The target, a glycosyltransferase family 61 protein from Rickettsia (possibly a single domain of it): MVKKRFKKYFFKDNSKAYDKIYISRKYASTRKIVNEEELIEKIEKLGFKAIYLELSSPYEQAQLFNKAKIIVGPHGSGFANLIFSTPKCKLVEIDHGTTPPRSFYKRMANYMSCDYYPFYVDQTTEEHLEDDIKINIDEFIEFLRSICK

The starting design, a 94-residue minibinder: MSHRERLRELIERAERADDEELRRAAREAMEALDAVADYIPVAGEHIRRLIRIIAALFRDPDPEFAEERRQVLLDALEKVLEAVAGYDERARRR

Predicted structure:
Amino acid sequence: MVKKRFKKYFFKDNSKAYDKIYISRKYASTRKIVNEEELIEKIEKLGFKAIYLELSSPYEQAQLFNKAKIIVGPHGSGFANLIFSTPKCKLVEIDHGTTPPRSFYKRMANYMSCDYYPFYVDQTTEEHLEDDIKINIDEFIEFLRSICK
Amino acid sequence: MSHRERLRELIERAERADDEELRRAAREAMEALDAVADYIPVAGEHIRRLIRIIAALFRDPDPEFAEERRQVLLDALEKVLEAVAGYDERARRR
Repeated sequence: MVKKRFKKYFFKDNSKAYDKIYISRKYASTRKIVNEEELIEKIEKLGFKAIYLELSSPYEQAQLFNKAKIIVGPHGSGFANLIFSTPKCKLVEIDHGTTPPRSFYKRMANYMSCDYYPFYVDQTTEEHLEDDIKINIDEFIEFLRSICK
Repeated sequence: MSHRERLRELIERAERADDEELRRAAREAMEALDAVADYIPVAGEHIRRLIRIIAALFRDPDPEFAEERRQVLLDALEKVLEAVAGYDERARRR
């Protein structure tokens, strides 16, 4: 009940409300997904909306996270917006499988009562800096389907 | 000082802060957010939830994640600042 009243006060614009969002790092300097265009094409068929946070206002960013039921993206500062997410939202974080794994957004998801699903890619990348990611798209789609059921 | 001015000052400090000053800015931010929760009662519960999450993040800080903590604090402050501005505008127009 309180969240619905807060949503009416803060999050009035339904034009920025999607159930499934993918947070792109296209305009970031690190941790880009090198095959992102193909990834986005595939997940859009699953109902995901690609989001470029740099093109959104602070209010729009908060609204996007507050309304989303599933949030997918590579590890990055865009996930600071999880502070606006709601319980039972699913967070899928794409990252390198470091030892130990990065845990900040896992901990944030736990505080938000969100379900956390890491997807780890090989630590080796052939094309760019060690931080960039090449994702196995078929494997990732199978992973997403297992989470949505 | 108005809520908007206070929040704006905290944002500027948090943007420039080293880790020690960031912890201090976070404490002051939680106080400012609590005052905003009283000022905008319909948003009060949500704002106090933000305070609890910020407190949890800064209670056991991992130095490796200082930048992530900064971004969460900034994100919360910026969005609450925008909410206060909208609330003030409505109050003026009735």

The site was largely hydrophobic. At one end, target Phe6, Tyr9 and Phe10 met binder residues including Val42, Ala43, His46 and Ala83. Nearby, binder Lys79 lay against target Pro58, Gln61, Ala62 and Phe84. In the middle, target Ala80, Asn81 and Ile83 faced binder Leu50, Ile53, Val72 and Asp75. At the other end, target Phe104, Met108 and Tyr111 gathered around binder Leu57. Most of the binder's contacts came from helices 3 and 4.

All structures and all effects on binding described here were predicted by computer, and none was measured in an experiment.

## Round 1

Arg90→Gln, in helix 4, left predicted binding about the same. The arginine had rested on target Tyr9, close to the like charge of Lys12, whereas the glutamine only grazed target Arg5 and Tyr9. Relief from repulsion may have been offset by lost packing, which extended to binder Asp75 and Tyr87. The starting design was retained.

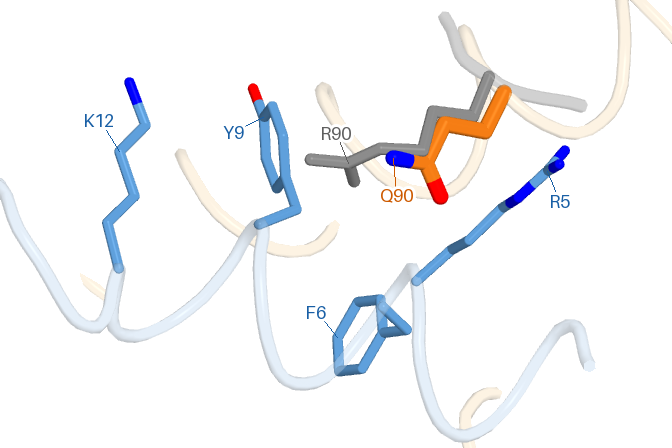
Arg90→Gln near target Arg5, Tyr9 and Lys12, with the old side chain in gray, the new one in orange and target residues in blue. Dashes in these pictures mark polar contacts in a single prediction; some don't hold up in repeat predictions, and the text doesn't count them.

## Round 2

With Val42→Glu/Lys79→Phe, predicted binding was much stronger. In helix 4, Lys79 had hydrogen-bonded to target Gln61 and Asn81. The phenylalanine gave up those bonds and settled among target Phe10, Phe11, Tyr59, Ala62 and Phe84, an aromatic pocket that plausibly suits a ring better than a charge. In helix 3, position 42 traded packing on target Tyr9 for a light touch on Phe6. Neither edit was tested alone, and both were carried forward.

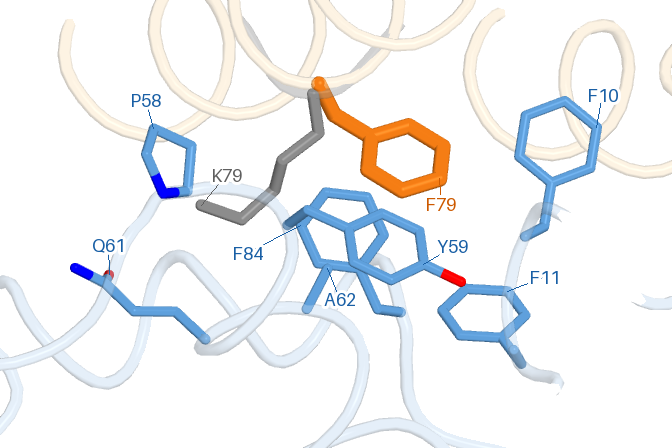
Lys79→Phe among target Phe10, Phe11, Tyr59, Gln61, Ala62 and Phe84.

## Round 3

Ile40→Thr/Arg69→Glu made predicted binding much weaker than in the best design so far, and was dropped. Binder Ile40, in a loop, had no stable contact, while Arg69 in helix 4 had lain against target Phe104. Glutamate is generally a poorer partner than arginine for an aromatic face, but the variant could not be placed reliably, so the cause stayed uncertain.

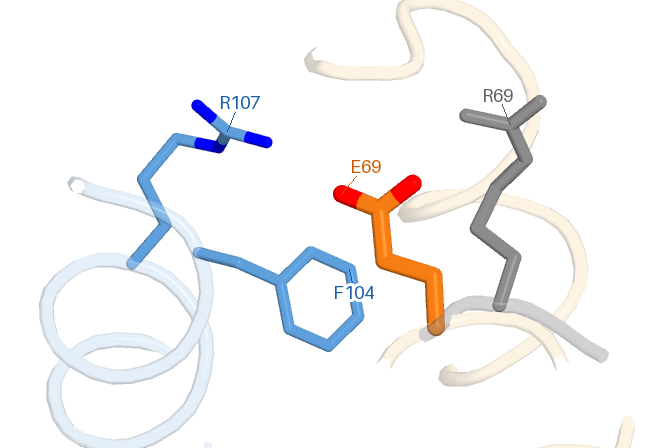
Arg69→Glu near target Phe104 and Arg107, with the variant superimposed on the earlier pose.

## Round 4

Predicted binding was essentially unchanged by Ala56→Gln/Gly86→Leu. Position 56, in helix 3, touched target Tyr111 with either side chain, and Leu86 in helix 4 added a contact with target Tyr9. The extra packing brought no net benefit, and the pair was not kept.

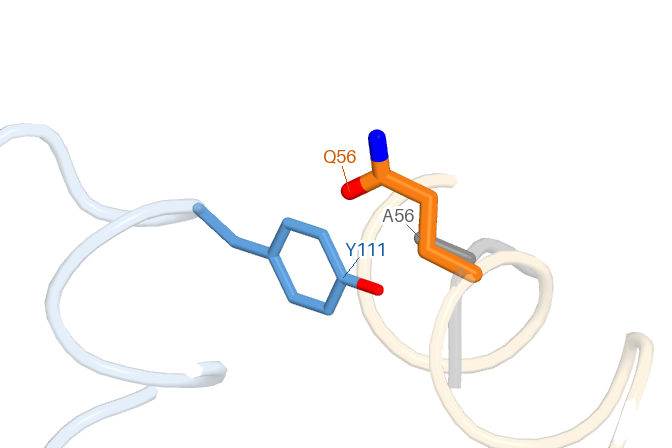
Ala56→Gln beside target Tyr111.

## Round 5

Glu42→Asp gave much weaker predicted binding. The glutamate had only brushed target Phe6, and the shorter aspartate brushed Arg5 as the binder shifted on the site. Aspartate is less favorable in a helix and may have unsettled helix 3, but such faint contacts did not explain the loss. Glu42 stayed.

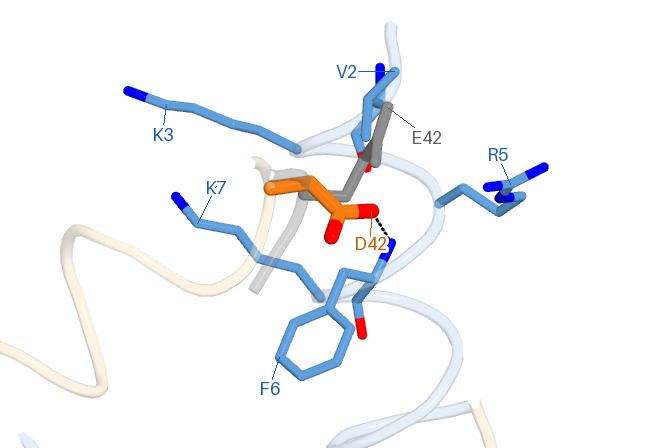
Glu42→Asp near target Lys3, Arg5, Phe6 and Lys7.

## Round 6

Two helix 3 edits, His46→Met/Ile53→Phe, left predicted binding far weaker and were discarded. Binder His46 had made only glancing contact with target Phe11, while Ile53 had fitted against target Ile83 and Met112. No dependable pose emerged for the variant. A ring at 53 might have been too bulky, though its effect could not be separated from the methionine's.

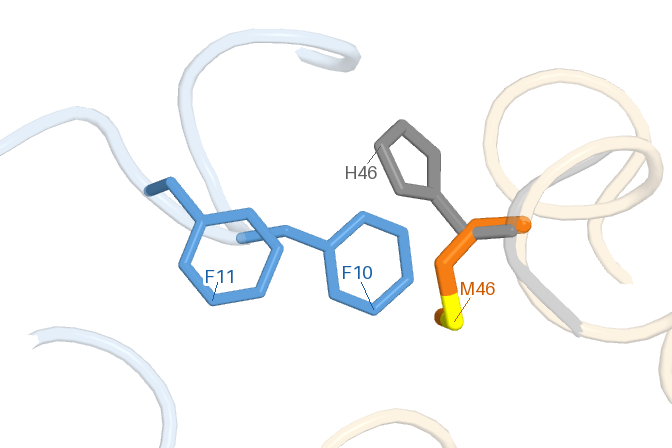
His46→Met near target Phe10 and Phe11, with the variant superimposed on the earlier pose.

## Round 7

Predicted binding was weaker with Arg94→Tyr, at the binder's C-terminus. Neither side chain held a lasting contact with the target, yet the binder adopted a different pose. Local contacts offered no explanation, and Arg94 was retained.

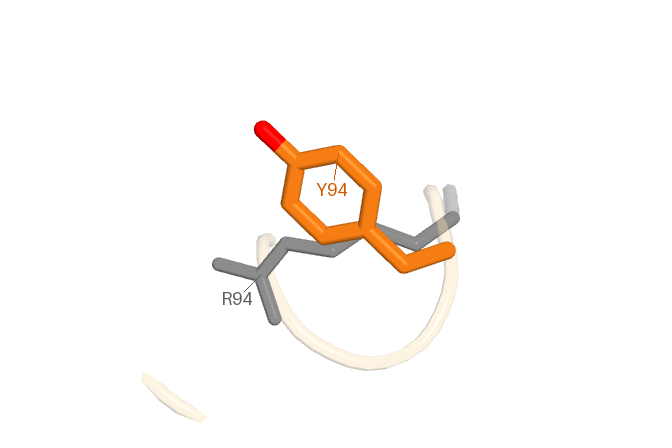
Arg94→Tyr, with the old binder superimposed on the new pose and no target residue near enough to draw.

## Round 8

Ile53→Phe/Asp62→Tyr resulted in weaker predicted binding and was set aside. The binder sat differently, with Phe53 against target Ala80, Asn81 and Phe84 instead of the isoleucine's partners, Ile83 and Met112. Binder loop position 62 had no stable contact before or after. Both variants carrying Phe53 had now lost the pose, suggesting a poor fit for the ring, although each included a second edit.

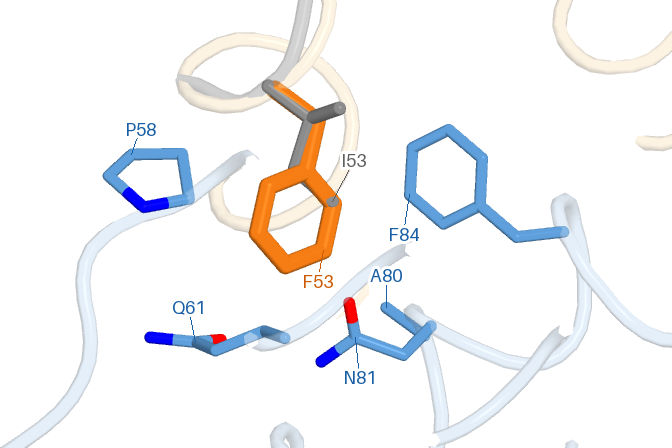
Ile53→Phe near target Ala80, Asn81 and Phe84, with the old binder superimposed on the new pose.

## Round 9

Arg94→Leu made predicted binding weaker and was not kept. As with tyrosine, the pose changed although position 94 formed no lasting contact. Both replacements exchanged a positive charge for a more hydrophobic group, so an indirect effect of surface character was possible, but the contacts could not confirm it.

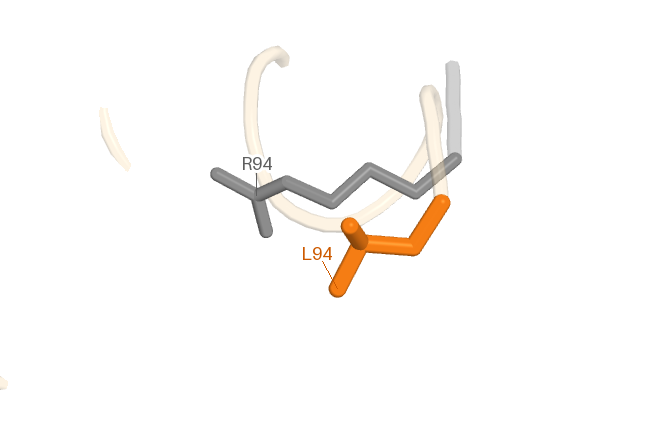
Arg94→Leu, with the old binder overlaid on the new pose and no target residue within drawing range.

## Round 10

After Ala43→Tyr/Ala56→Ile, both in helix 3, predicted binding was much weaker. The alanines had touched target Phe10 and Tyr111, respectively. In a shifted pose, Tyr43 met target Phe104 and Ile56 met target Pro58, while helix 4 lost contacts with target Tyr59 and Phe10. Since position 56 had accepted glutamine, crowding at 43 seemed the likelier cause, though it was not isolated. Both alanines stayed.

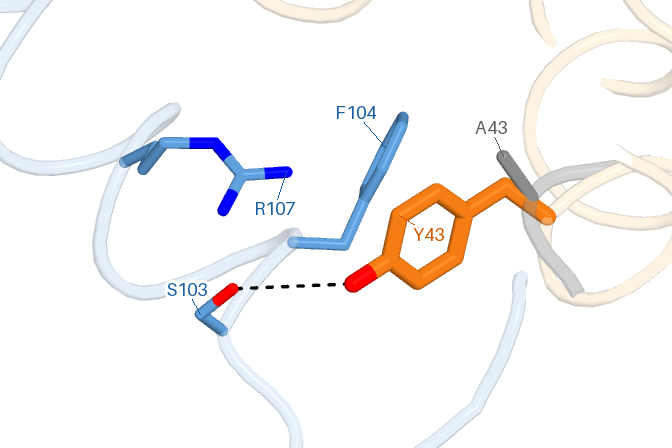
Ala43→Tyr near target Ser103, Phe104 and Arg107, with the old binder superimposed on the new pose.

## Round 11

Glu45→Asp/Glu82→Ser produced much stronger predicted binding. Position 45, in helix 3, had no stable target contact in either form. In helix 4, Glu82 had hydrogen-bonded to the backbone of target Tyr59, and serine lost that bond without replacing it. The contacts did not account for the gain, though the bond may not have repaid the cost of drawing a carboxylate out of water. This became the best design so far.

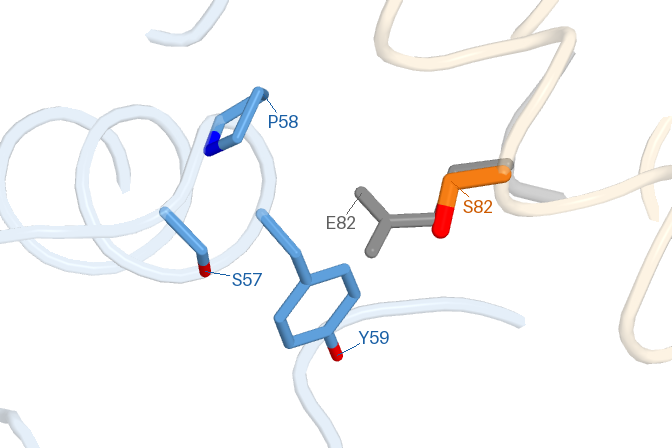
Glu82→Ser near target Ser57, Pro58 and Tyr59.

## Round 12

Predicted binding grew stronger with Asp60→Glu/Glu78→Arg, and both edits were kept. Binder Asp60, in a loop, had not engaged the target. Glutamate, one methylene longer, formed a salt bridge with target Arg107 and a hydrogen bond to Tyr111, and binder Phe65 also came against Arg107. Position 78, in helix 4, stayed on target Pro58 with its charge reversed. Either the added reach or the charge change could have helped.

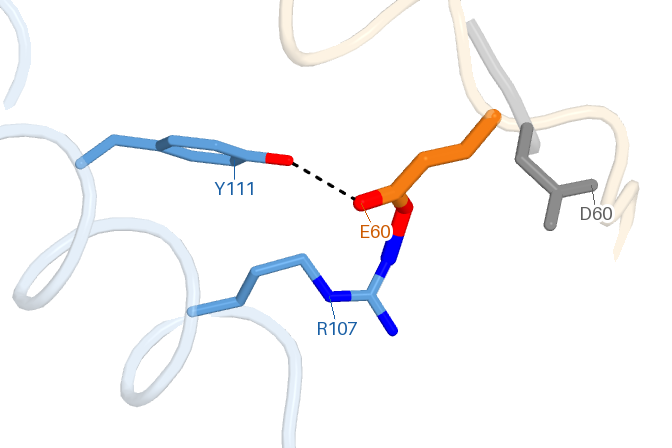
Asp60→Glu beside target Arg107 and Tyr111.

## Round 13

His46→Arg led to weaker predicted binding. In the best design so far, the histidine lay along target Lys8, Tyr9 and Phe10. Arginine met Phe10 and Phe11 instead, and binder Leu57 lost target Met108. A compact, mostly neutral ring may suit this lysine-bearing aromatic loop better than a long cation. His46 was retained.

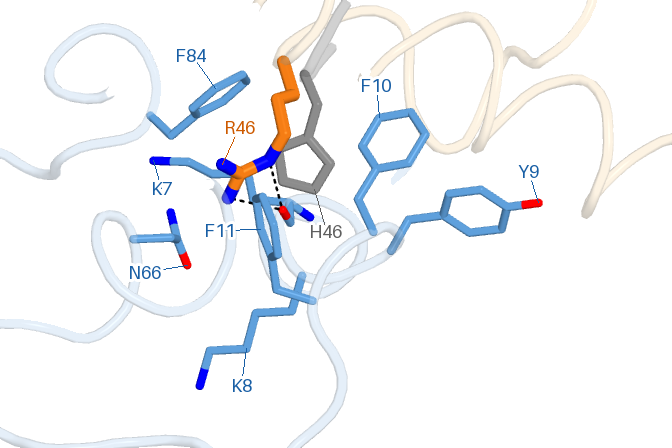
His46→Arg near target Lys8, Tyr9, Phe10 and Phe11.

## Round 14

With His46→Ile/Glu60→Asp, predicted binding was far weaker. Ile46 touched target Phe6 and Phe10, but no longer Lys8 or Tyr9. Asp60 lost the links to target Arg107 and Tyr111, and binder Leu57 came away from target Met108 and Tyr111. Disturbing both ends of the interface at once may explain the size of the loss. Neither edit was kept.

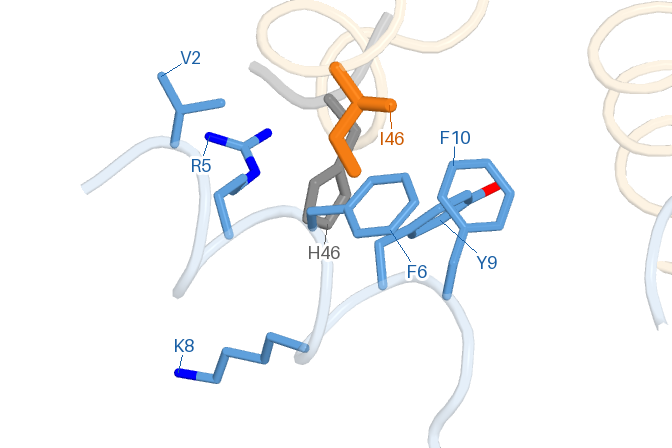
His46→Ile near target Phe6, Lys8, Tyr9 and Phe10.

## Round 15

His46→Val/Phe79→Lys gave weaker predicted binding and was dropped. Val46 touched target Phe10 and Phe11, giving up Lys8 and Tyr9. Lys79 recovered its hydrogen bonds to target Gln61 and Asn81 but lacked the ring's contacts with Phe10, Phe11 and Tyr59. The polar bonds apparently did not make up for removing two rings.

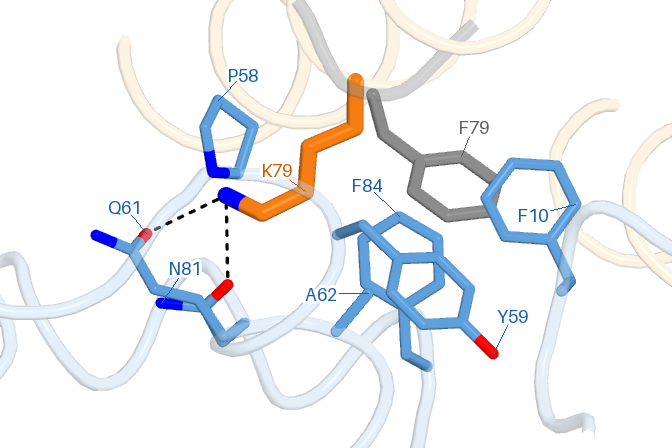
Phe79→Lys among target Phe10, Tyr59, Gln61, Asn81 and Phe84.

## Round 16

Asp75→Thr, in helix 4, made predicted binding stronger and was carried forward. The aspartate had hydrogen-bonded to the backbone of target Asn81. Threonine nestled against target Ala80, Asn81, Ile83 and Phe84, where a small, uncharged side chain with a methyl group probably suited the mostly nonpolar surface. This edit alone produced the gain, despite some lost packing at binder Leu57, Gln71 and Val72.

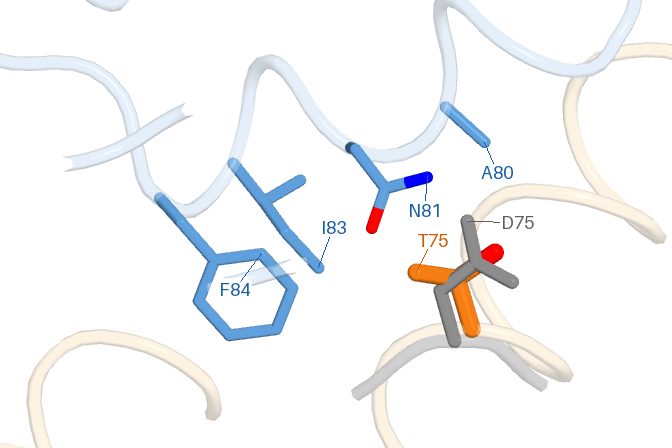
Asp75→Thr beside target Ala80, Asn81, Ile83 and Phe84.

## Round 17

Predicted binding became much weaker with Phe79→Lys/Val80→Phe, which was discarded. Lys79 lay among target Phe10, Tyr59, Ala62 and Phe84, this time without hydrogen bonds. Binder Phe80 reached target Phe10, which the valine had not. An unpaired charge in the pocket was a plausible cost, though the neighboring ring may also have crowded the fit.

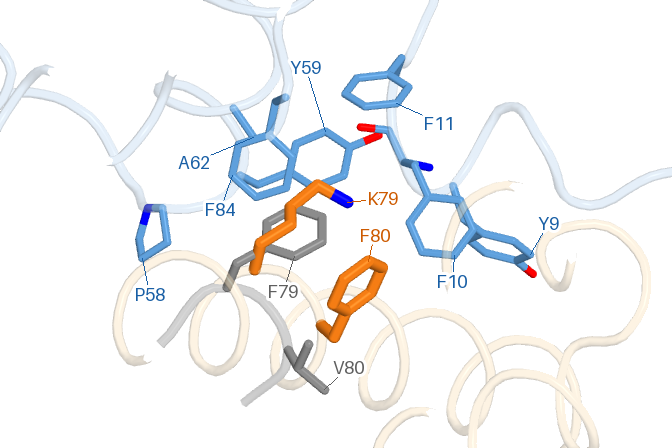
Phe79→Lys/Val80→Phe among target Phe10, Phe11, Tyr59, Ala62 and Phe84.

## Round 18

Ala56→Leu/Arg90→Ala made no appreciable difference to predicted binding and was not adopted. Leu56 kept the contact with target Tyr111. Ala90 lost the arginine's hydrogen bond to target Tyr9 and touched Val2 instead, while packing elsewhere was both gained and lost. Together with rounds 1 and 4, this suggested that both positions were fairly tolerant.

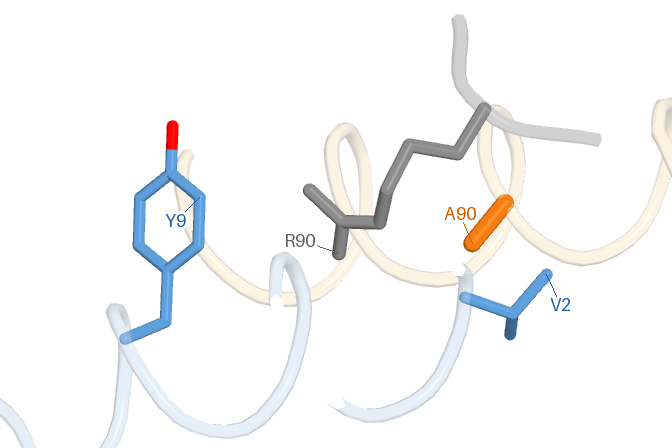
Arg90→Ala near target Val2 and Tyr9.

## The resulting design

The best design overall was that of round 16: MSHRERLRELIERAERADDEELRRAAREAMEALDAVADYIPEAGDHIRRLIRIIAALFREPDPEFAEERRQVLLTALRFVLSAVAGYDERARRR

It carried Val42→Glu/Glu45→Asp/Asp60→Glu/Asp75→Thr/Glu78→Arg/Lys79→Phe/Glu82→Ser. Its predicted binding was much stronger than that of the start, and its interface was modelled with confidence.

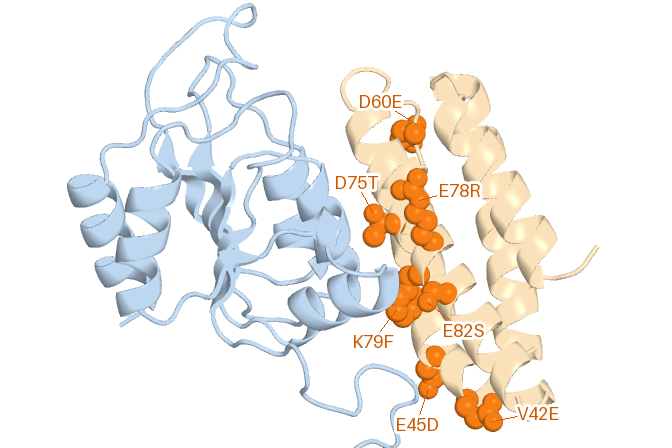
The whole final complex, with the target in pale blue, the binder in pale orange and side chains that differ from the start as orange spheres.

## What this target wants

The predictions favored two helices presenting a closely fitted, mostly nonpolar face. On helix 4, that meant phenylalanine at 79, in the pocket of target Phe10, Phe11, Tyr59, Ala62 and Phe84, and a small neutral threonine at 75, against target Ala80, Asn81, Ile83 and Phe84. Only the threonine's benefit was isolated, but all three paired comparisons of phenylalanine and lysine at 79 favored the design with the ring. The aliphatic binder residues Leu50, Ile53, Leu57 and Val72 covered the surface around target Ile83, Phe104, Met108 and Met112, although only Ile53 was varied.

Beside the target loop from Lys8 to Phe10, the favored designs kept histidine at 46 and a small alanine at 43. At the other end, they offered an acidic loop to target Arg107. That salt bridge came from binder Glu60 in round 12 but from Asp62 in the final model, so the exact pairing was less certain. Binder positions 56 and 90 allowed some variety, and the hydrogen bond from Glu82 was dispensable.

The predictions argued against aspartate at binder positions 42 and 75, arginine at 46, and tyrosine or leucine at 94. On the less direct evidence of paired edits, they also disfavored lysine at 79, large rings at 43 and 53, and glutamate at 69. At the center of this site, they tended to prefer snug nonpolar packing to hydrogen bonds made by charged side chains.